The target is a PTS EIIB type-3 domain-containing protein from Bacillota, a member of a family involved in bacterial sugar uptake. The site is a mostly helical surface with adjoining loops, and it mixes hydrophobic and charged side chains.

The target sequence is: MKILLVCYGGLSTSMLVNRMKTAVAESKNLRDKNIVIEAWGKEEYYEKLDDTRIIMLGPQVSMLQEEVKKVALDHGYDVPVVVIDKDHYGAMEAVPVLLAAFDAMKANKEQKGG

The starting binder is an antibody Fv: VH: QVQLQESGPGLVKPSETLSLTCTVSGFSLDSLTIHWVRQAPGKGLEWLGVINTGDFDLYNTPFTSRLTISVDTSKNQFSLKLSSVTAADTAVYYCARSTRSGLSHWGQGTLVTVSS VL: EIVLTQSPDFQSVTPKEKVTITCRASQSVYTSLHWYQQKPDQSPKLLIKHATTLHSGIPSRFSGSGSGTDFTLTINSLEAEDAATYYCQQSSYIPITFGQGTKLEIK

Predicted structure:
Amino acid sequence: MKILLVCYGGLSTSMLVNRMKTAVAESKNLRDKNIVIEAWGKEEYYEKLDDTRIIMLGPQVSMLQEEVKKVALDHGYDVPVVVIDKDHYGAMEAVPVLLAAFDAMKANKEQKGG
Amino acid sequence: QVQLQESGPGLVKPSETLSLTCTVSGFSLDSLTIHWVRQAPGKGLEWLGVINTGDFDLYNTPFTSRLTISVDTSKNQFSLKLSSVTAADTAVYYCARSTRSGLSHWGQGTLVTVSS
Amino acid sequence: EIVLTQSPDFQSVTPKEKVTITCRASQSVYTSLHWYQQKPDQSPKLLIKHATTLHSGIPSRFSGSGSGTDFTLTINSLEAEDAATYYCQQSSYIPITFGQGTKLEIK
């Protein structure tokens, strides 16, 4: 399964993604679930939707939330699209970002009758 | 208003398993994140691990082999099990809720003494 | 693992004074540094989150500053009820770690 980030690139995004990968690898519940974490720009993400279970937007692209939801749906992906908290993004706090991701994925699965 | 309450036995024998429950009440959000933190008598705070209702869990490295944190979402209950305890595990155990970054709500804590 | 070193370990203070407590991280934690107050026989209480943000309900005499490796908690006019142990905590790296604590007592 894929956690897809849509953000501006750069060092901060790369560090956040790497920290998220490390945290998933250390999770007892998740380390064996083949979780892939990728970050792509607004001009690229729609080509990277394969196996996506959640799309997370960096705070600088938060205005794209409705557009991204529609694009994902048009490609057959009815998945949560959530905005990363700006303080978590700015401080590269991978754990709160992952906590939000897994809560949103659980809520989406339950809404679909599970 | 969110309230957290730790419960469990106050005395555990060496080599046995320490088991605690954190019950969360007040208002219902499906999204609960609970950290476990302990404090040996007269000492500082030690983070043990975290879990949320989405089952994402993490553990402090020294505890990875002995510690299991779990959640029962139907009861808003979080559990901690620490196996093979020694006197060094004597501490006040707290559960604490995070909402964004800080540990904004804490239980009152429960003292667990490891003694023969 | 990130070691947080607080200074001082202990300070005896006079009411109405300005009090400064420092927290130094062994490597950059960016702004992921939080402050707690713990009174005797009580649970910790969140004061400051993300280095500078005052938590809801906390008096404005408390403030936080810093980023990277050097952080400061300031009490601008100490009150008697501020006698407690203060802890910094970082959340930038796993495992989450706390400083060793700074105990403030009233003279």

Binder residues are marked HC for the heavy chain or LC for the light chain, and unmarked residues belong to the target. Numbering runs sequentially along each chain rather than following an antibody scheme. All structures and binding outcomes here come from computation, not from measurement. Each variant is made from the running best, which at first is the starting design.

HC N52, in CDR-H2, rests on L99 and hydrogen-bonds to its backbone and to D103. HC R100, in CDR-H3, forms a salt bridge with D85 and bonds to H88 through its own backbone. Is a variant with N to S at HC position 52 and R to K at HC position 100 a downgrade from the running best?

No, it is predicted to be essentially a lateral move, and neither substitution is kept. Serine holds the bond to D103 but lets go of L99, while lysine makes both of arginine's contacts, as suits another long, positive side chain.

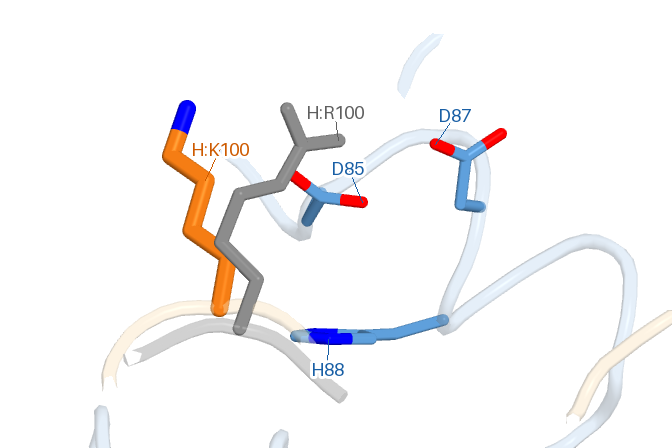
R to K at HC position 100 is shown with the old side chain in gray, the new one in orange, and target residues D85, D87 and H88 in blue. Only one of the repeated predictions is pictured each time, with dashes for its possible hydrogen bonds; the discussion ignores those that don't recur across predictions.

HC D55 bonds to N29 through its backbone, a little along the loop from where HC N52 meets L99 and D103. Would N to S at HC position 52, together with D to G at HC position 55, be a step backward?

No, the prediction is more like standing still, and the running best stays. Here the serine only grazes L99 and D103. Glycine preserves the bond to N29, which needs no side chain, so the aspartate probably contributes little.

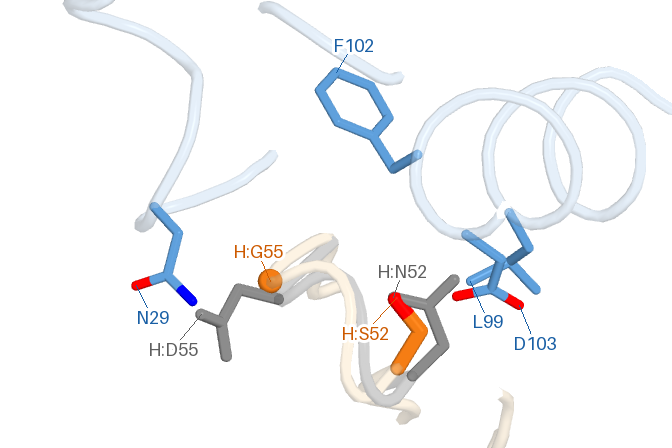
N to S at HC position 52 and D to G at HC position 55 are shown with target residues N29, L99, F102 and D103.

HC T53 hydrogen-bonds to D103 and, through its backbone, to K106. HC F56, also in CDR-H2, nestles among A23, S27, L30, V95, L98, L99 and F102. If a variant with T to N at HC position 53 and F to D at HC position 56 were built, would it beat the running best?

Probably not; it is predicted to fall far short. No reliable bound structure emerges, so the new contacts are unknown. Burying a carboxylate among mostly hydrophobic residues is likely to be costly, although this variant cannot separate the two substitutions.

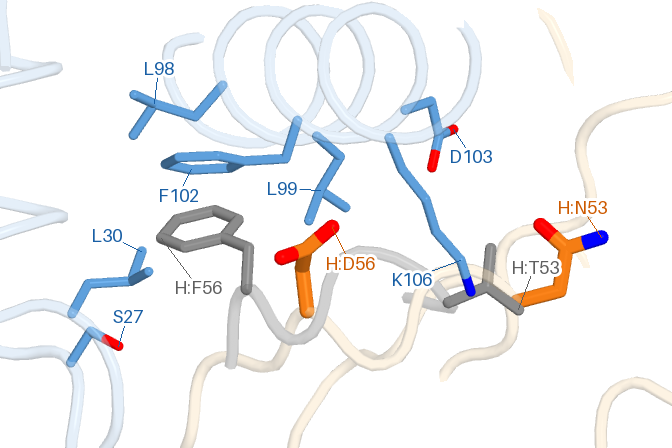
T to N at HC position 53 and F to D at HC position 56 are shown with target residues including L30, L99, F102 and D103.

LC I94, in CDR-L3, leans against V95. Should I to V at LC position 94 be considered a downgrade?

No, predicted binding is about level, and isoleucine stays. Valine, one carbon smaller, only brushes E26 and V95, which suggests that close packing here is not essential in this design.

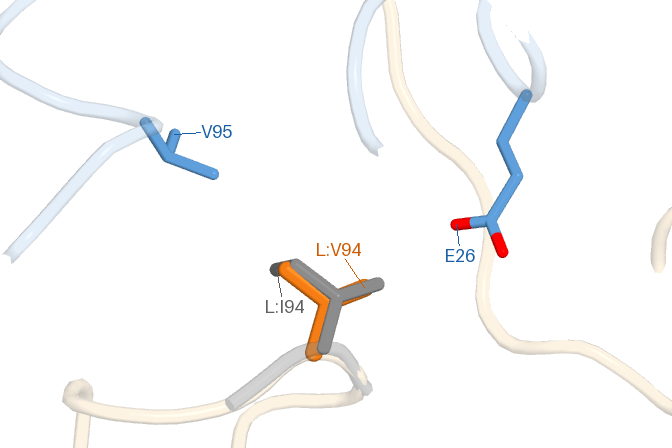
I to V at LC position 94 is shown with target residues E26 and V95.

HC R100 pairs its charge with D85 and makes a backbone bond to H88. Would R to L at HC position 100 set the binder back?

No, modelled binding hardly moves, and the substitution is set aside. Leucine gives up the salt bridge, keeps the backbone bond and lies against H88. Either the salt bridge is worth little, or the new packing makes up for it.

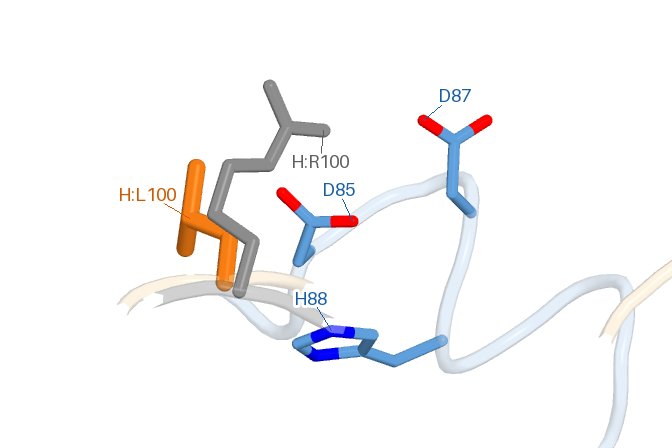
R to L at HC position 100 is shown with target residues D85, D87 and H88.

HC T33, in CDR-H1, touches L99, while LC Y93, in CDR-L3, lies against R19 and hydrogen-bonds to it. Assuming a variant were built with T to V at HC position 33 and Y to K at LC position 93, would it outdo the running best?

Probably not; they are expected to be even, so neither substitution is carried forward. Valine, similar in shape to threonine, still meets L99. Lysine finds no lasting contact, unsurprisingly beside the positive R19. Elsewhere, HC N52 gains packing against D103 and HC D57 loses a hydrogen bond to N29.

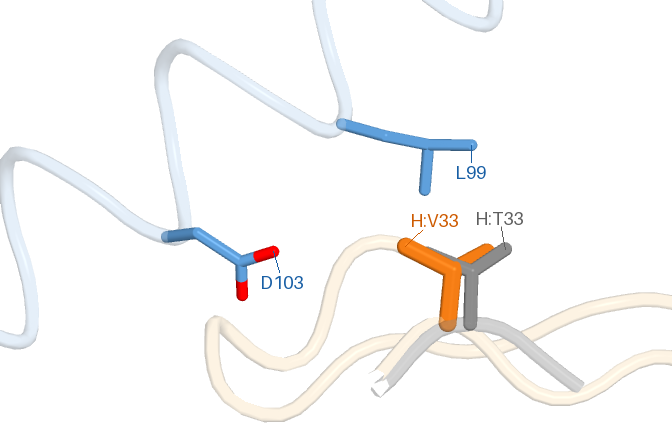
T to V at HC position 33 is shown with target residues L99 and D103.

R to H at HC position 100 puts a ring in place of the arginine that reaches D85 and H88. Does this count as a downgrade?

No, it is computed to be a sideways move, and arginine remains. Histidine hydrogen-bonds to D85, sits against D85 and D87, and retains the backbone bond to H88. Arginine, lysine, leucine and histidine all make that backbone bond, which may be why such different side chains fare alike.

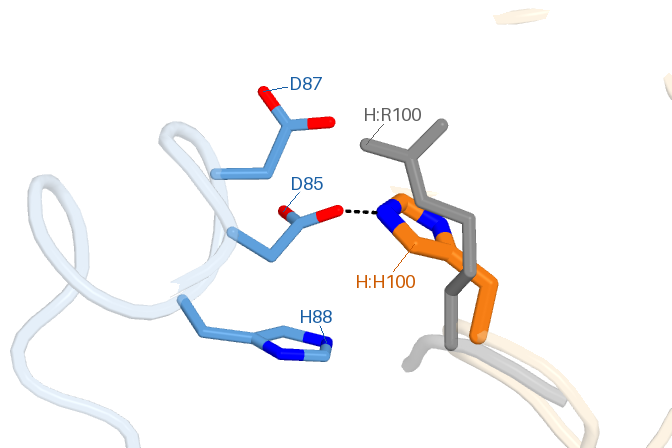
R to H at HC position 100 is shown with target residues D85, D87 and H88.

HC F56 occupies the hollow lined by L30, V95, L98, L99 and F102. Would F to H at HC position 56 be a step backward?

Yes, predicted binding worsens sharply, and the binder can no longer be placed on the target with confidence. This time the loss traces to a single substitution. Histidine is aromatic but smaller and much more polar, so the hollow appears to need a hydrophobic surface as well as a flat shape.

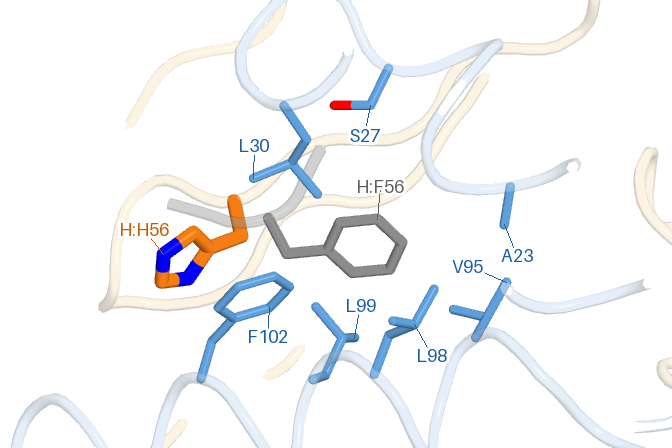
F to H at HC position 56 is shown with target residues including L30, V95, L99 and F102.

HC D57 makes a web of hydrogen bonds with the target loop of S27, K28 and N29, and presses against the last two. If built, would a variant with D to E at HC position 57 beat the running best?

Probably not; the prediction is a tie, and aspartate stays. Glutamate holds on to N29 and keeps the backbone bond to S27, but loses K28 and the side-chain bond to S27. HC T64 gains packing against K28, while HC D55 loses its bond to N29 and HC F56 draws away from A23 and S27. The longer side chain seems to be accommodated by rearrangement, with no net benefit.

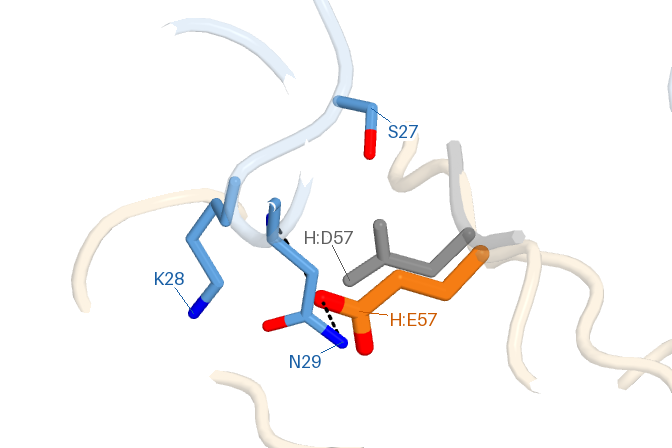
D to E at HC position 57 is shown with target residues S27, K28 and N29.

LC S32, in CDR-L1, sits against E93 and hydrogen-bonds to it and to the backbone of A91. Is S to M at LC position 32 a downgrade?

No, it is modelled as roughly equivalent, and serine is retained. Methionine replaces the hydrogen bonds with packing against the same residues, and LC S92 loses its backbone bond to R19. The added packing plausibly offsets the lost polar contacts.

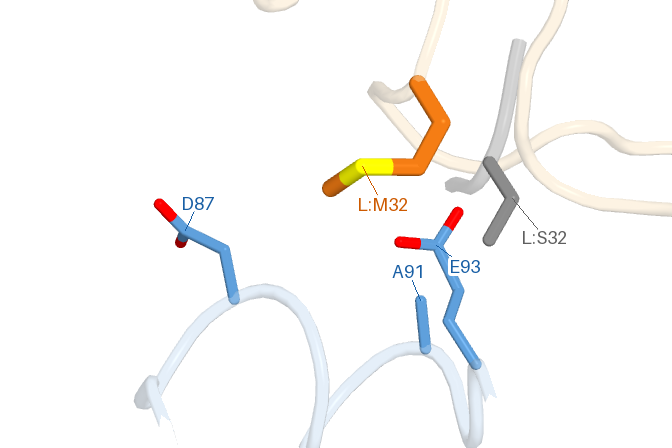
S to M at LC position 32 is shown with target residues D87, A91 and E93.

F to N at HC position 56 exchanges the ring lying against L30, L99, F102 and their neighbors for a small, neutral amide. Would the binder lose ground?

Yes, it is predicted to lose a great deal, and there is no trustworthy bound structure to inspect. Since asparagine carries no charge, the likely problem it shares with aspartate and histidine here is polarity combined with lost hydrophobic bulk.

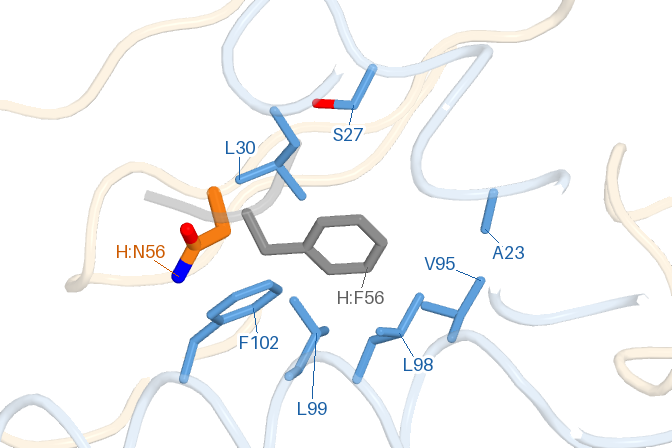
F to N at HC position 56 is shown with target residues including L30, V95, L99 and F102.

HC N52 links L99 and D103, next to the bonds from HC T53 to D103 and K106. Assuming a variant with N to Y at HC position 52 were built, would it bind better than the running best?

Probably not; it is expected to fall short. Tyrosine lies against L99, F102 and D103 and bonds to the side chain and backbone of D103. New bonds also join HC D30 to K106 and LC S92 to A91. However, HC T53 loses its bonds and HC L58 leaves V95. The bulky ring may disturb its neighbors more than its own contacts repay.

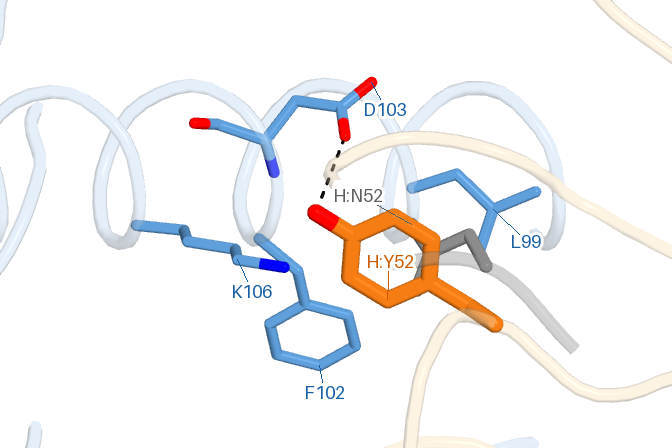
N to Y at HC position 52 is shown with target residues L99, F102, D103 and K106.

HC Y59 rests against K28, and LC Y30, in CDR-L1, covers A91 and M92. Should Y to M at HC position 59, combined with Y to D at LC position 30, be considered a downgrade?

Yes, it is a predicted downgrade. Methionine still meets K28, but aspartate scarcely reaches A91 and M92. HC F56 also loses A23 and V95, and LC S92 loses its backbone bond to R19. A short, charged side chain is a poor cover for a nonpolar patch, making the LC substitution the likelier cause, though neither is tested alone.

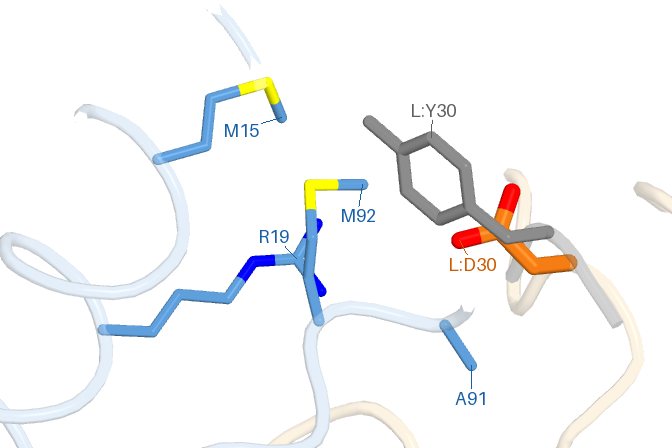
Y to D at LC position 30 is shown with target residues M15, R19, A91 and M92.

LC H50, in CDR-L2, touches D87 and E93 and hydrogen-bonds to the latter, while HC F56 fills the hydrophobic hollow. Would F to I at HC position 56 plus H to N at LC position 50 be a step backward?

Yes, computed binding worsens. Isoleucine reaches L30, L98 and L99 but misses A23, S27, V95 and F102, and asparagine only skims E93. Hydrogen bonds from HC N52 to L99 and from HC T53 to D103 also disappear. Either substitution could be responsible. Still, the drop is milder than with polar residues at HC position 56, consistent with a smaller hydrophobic group doing part of the job.

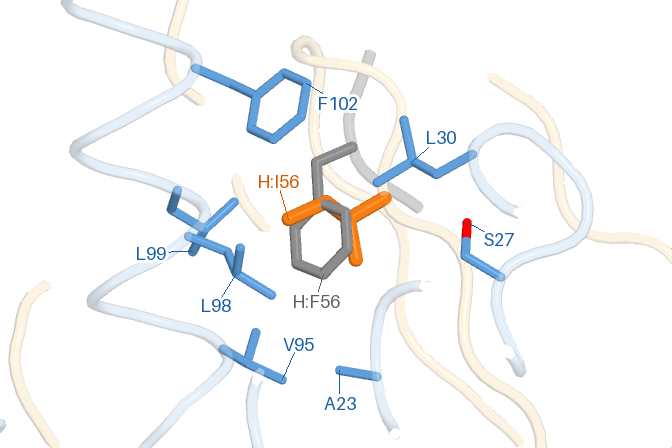
F to I at HC position 56 is shown with target residues including L30, L98, L99 and F102.

HC G54, in CDR-H2, has no side chain and makes only glancing contact with F102, D103 and K106. If a variant with G to N at HC position 54 were built, would it beat the running best?

Most likely, yes; it is predicted to bind better and becomes the running best. Asparagine settles against F102 and hydrogen-bonds to D103, and HC D55 gains packing against N29. Meanwhile, HC N52 and HC T53 give up their bonds to D103, and HC N52 loses its bond to the L99 backbone. The new side chain appears to take over D103 while filling unused space beside F102.

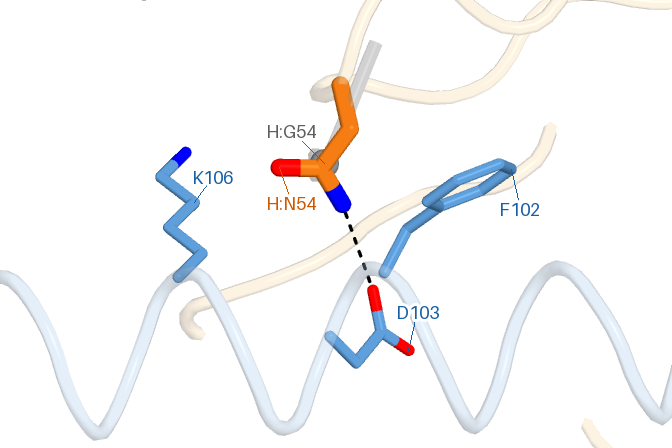
G to N at HC position 54 is shown with target residues F102, D103 and K106.

With HC N54 in place, HC N52 merely rests on L99. Is N to S at HC position 52 a downgrade from this running best?

No, it is a predicted upgrade, and it is carried forward. Serine makes only faint contact with L99, so the contacts do not explain the gain. The earlier paired variants containing this serine come out level. Perhaps, once HC N54 engages D103, the asparagine at HC position 52 is an unpartnered polar group that is better trimmed away.

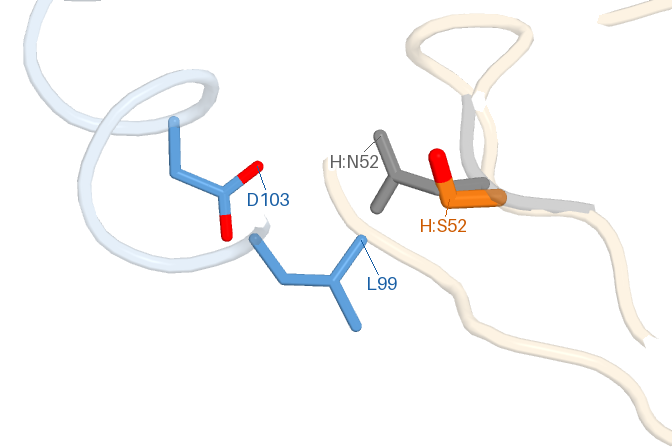
N to S at HC position 52 is shown with target residues L99 and D103.

In CDR-L3, LC S91 hydrogen-bonds to E93, and LC P95 has no consistent contact with the target. Would S to A at LC position 91, together with P to H at LC position 95, be a step backward?

No, the prediction is a step forward, and both substitutions join the running best. Alanine gives up the bond to E93, while histidine forms one to E26. LC I94 gains packing against T22 and A23, as LC H50 does against E93, though HC F56 loses L98. The bond to E26 and a loop freed from proline's constraint may both help, but neither substitution can be credited alone.

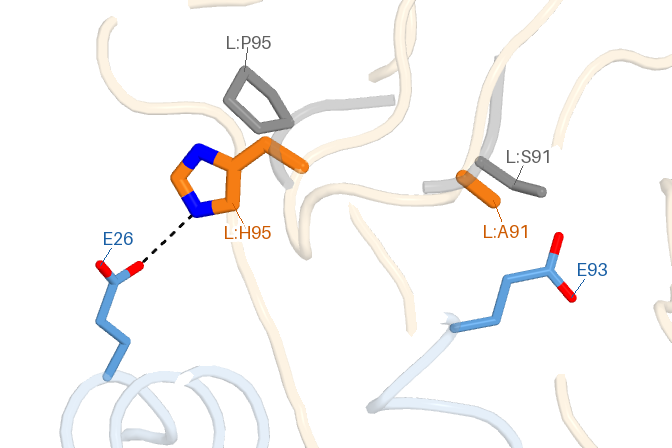
S to A at LC position 91 and P to H at LC position 95 are shown with target residues E26 and E93.

The best design overall carries N to S at HC position 52, G to N at HC position 54, S to A at LC position 91 and P to H at LC position 95. It is predicted to bind far better than the starting design, with a confidently modelled interface.

Its sequence is: VH: QVQLQESGPGLVKPSETLSLTCTVSGFSLDSLTIHWVRQAPGKGLEWLGVISTNDFDLYNTPFTSRLTISVDTSKNQFSLKLSSVTAADTAVYYCARSTRSGLSHWGQGTLVTVSS VL: EIVLTQSPDFQSVTPKEKVTITCRASQSVYTSLHWYQQKPDQSPKLLIKHATTLHSGIPSRFSGSGSGTDFTLTINSLEAEDAATYYCQQASYIHITFGQGTKLEIK

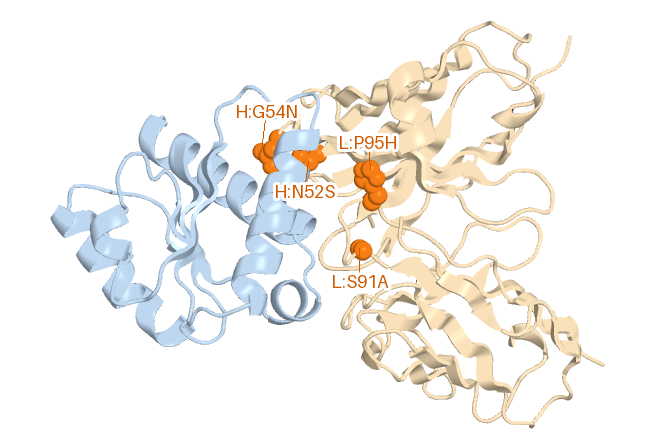
The whole final complex is shown with the target in pale blue, the binder in pale orange, and side chains that differ from the start as orange spheres.

Against this target, the predictions favor above all a large hydrophobic ring at HC position 56, where phenylalanine meets L30, V95, L99 and F102. Nearby, they favor asparagine at HC position 54 to reach F102 and D103 and, once it is present, a small serine at HC position 52. Either acidic side chain serves at HC position 57, against the loop from S27 to N29. On the light chain, they favor alanine at LC position 91 together with histidine at LC position 95, which bonds to E26. They also lean toward keeping LC Y30 over A91 and M92 and LC H50 beside D87 and E93, though that evidence comes from paired substitutions.

HC position 100 accepts varied side chains, and LC positions 32 and 94 tolerate the replacements tried. The changes to avoid, on these predictions, are a polar or charged residue at HC position 56, a bulky ring at HC position 52 and, less certainly, a short acid at LC position 30.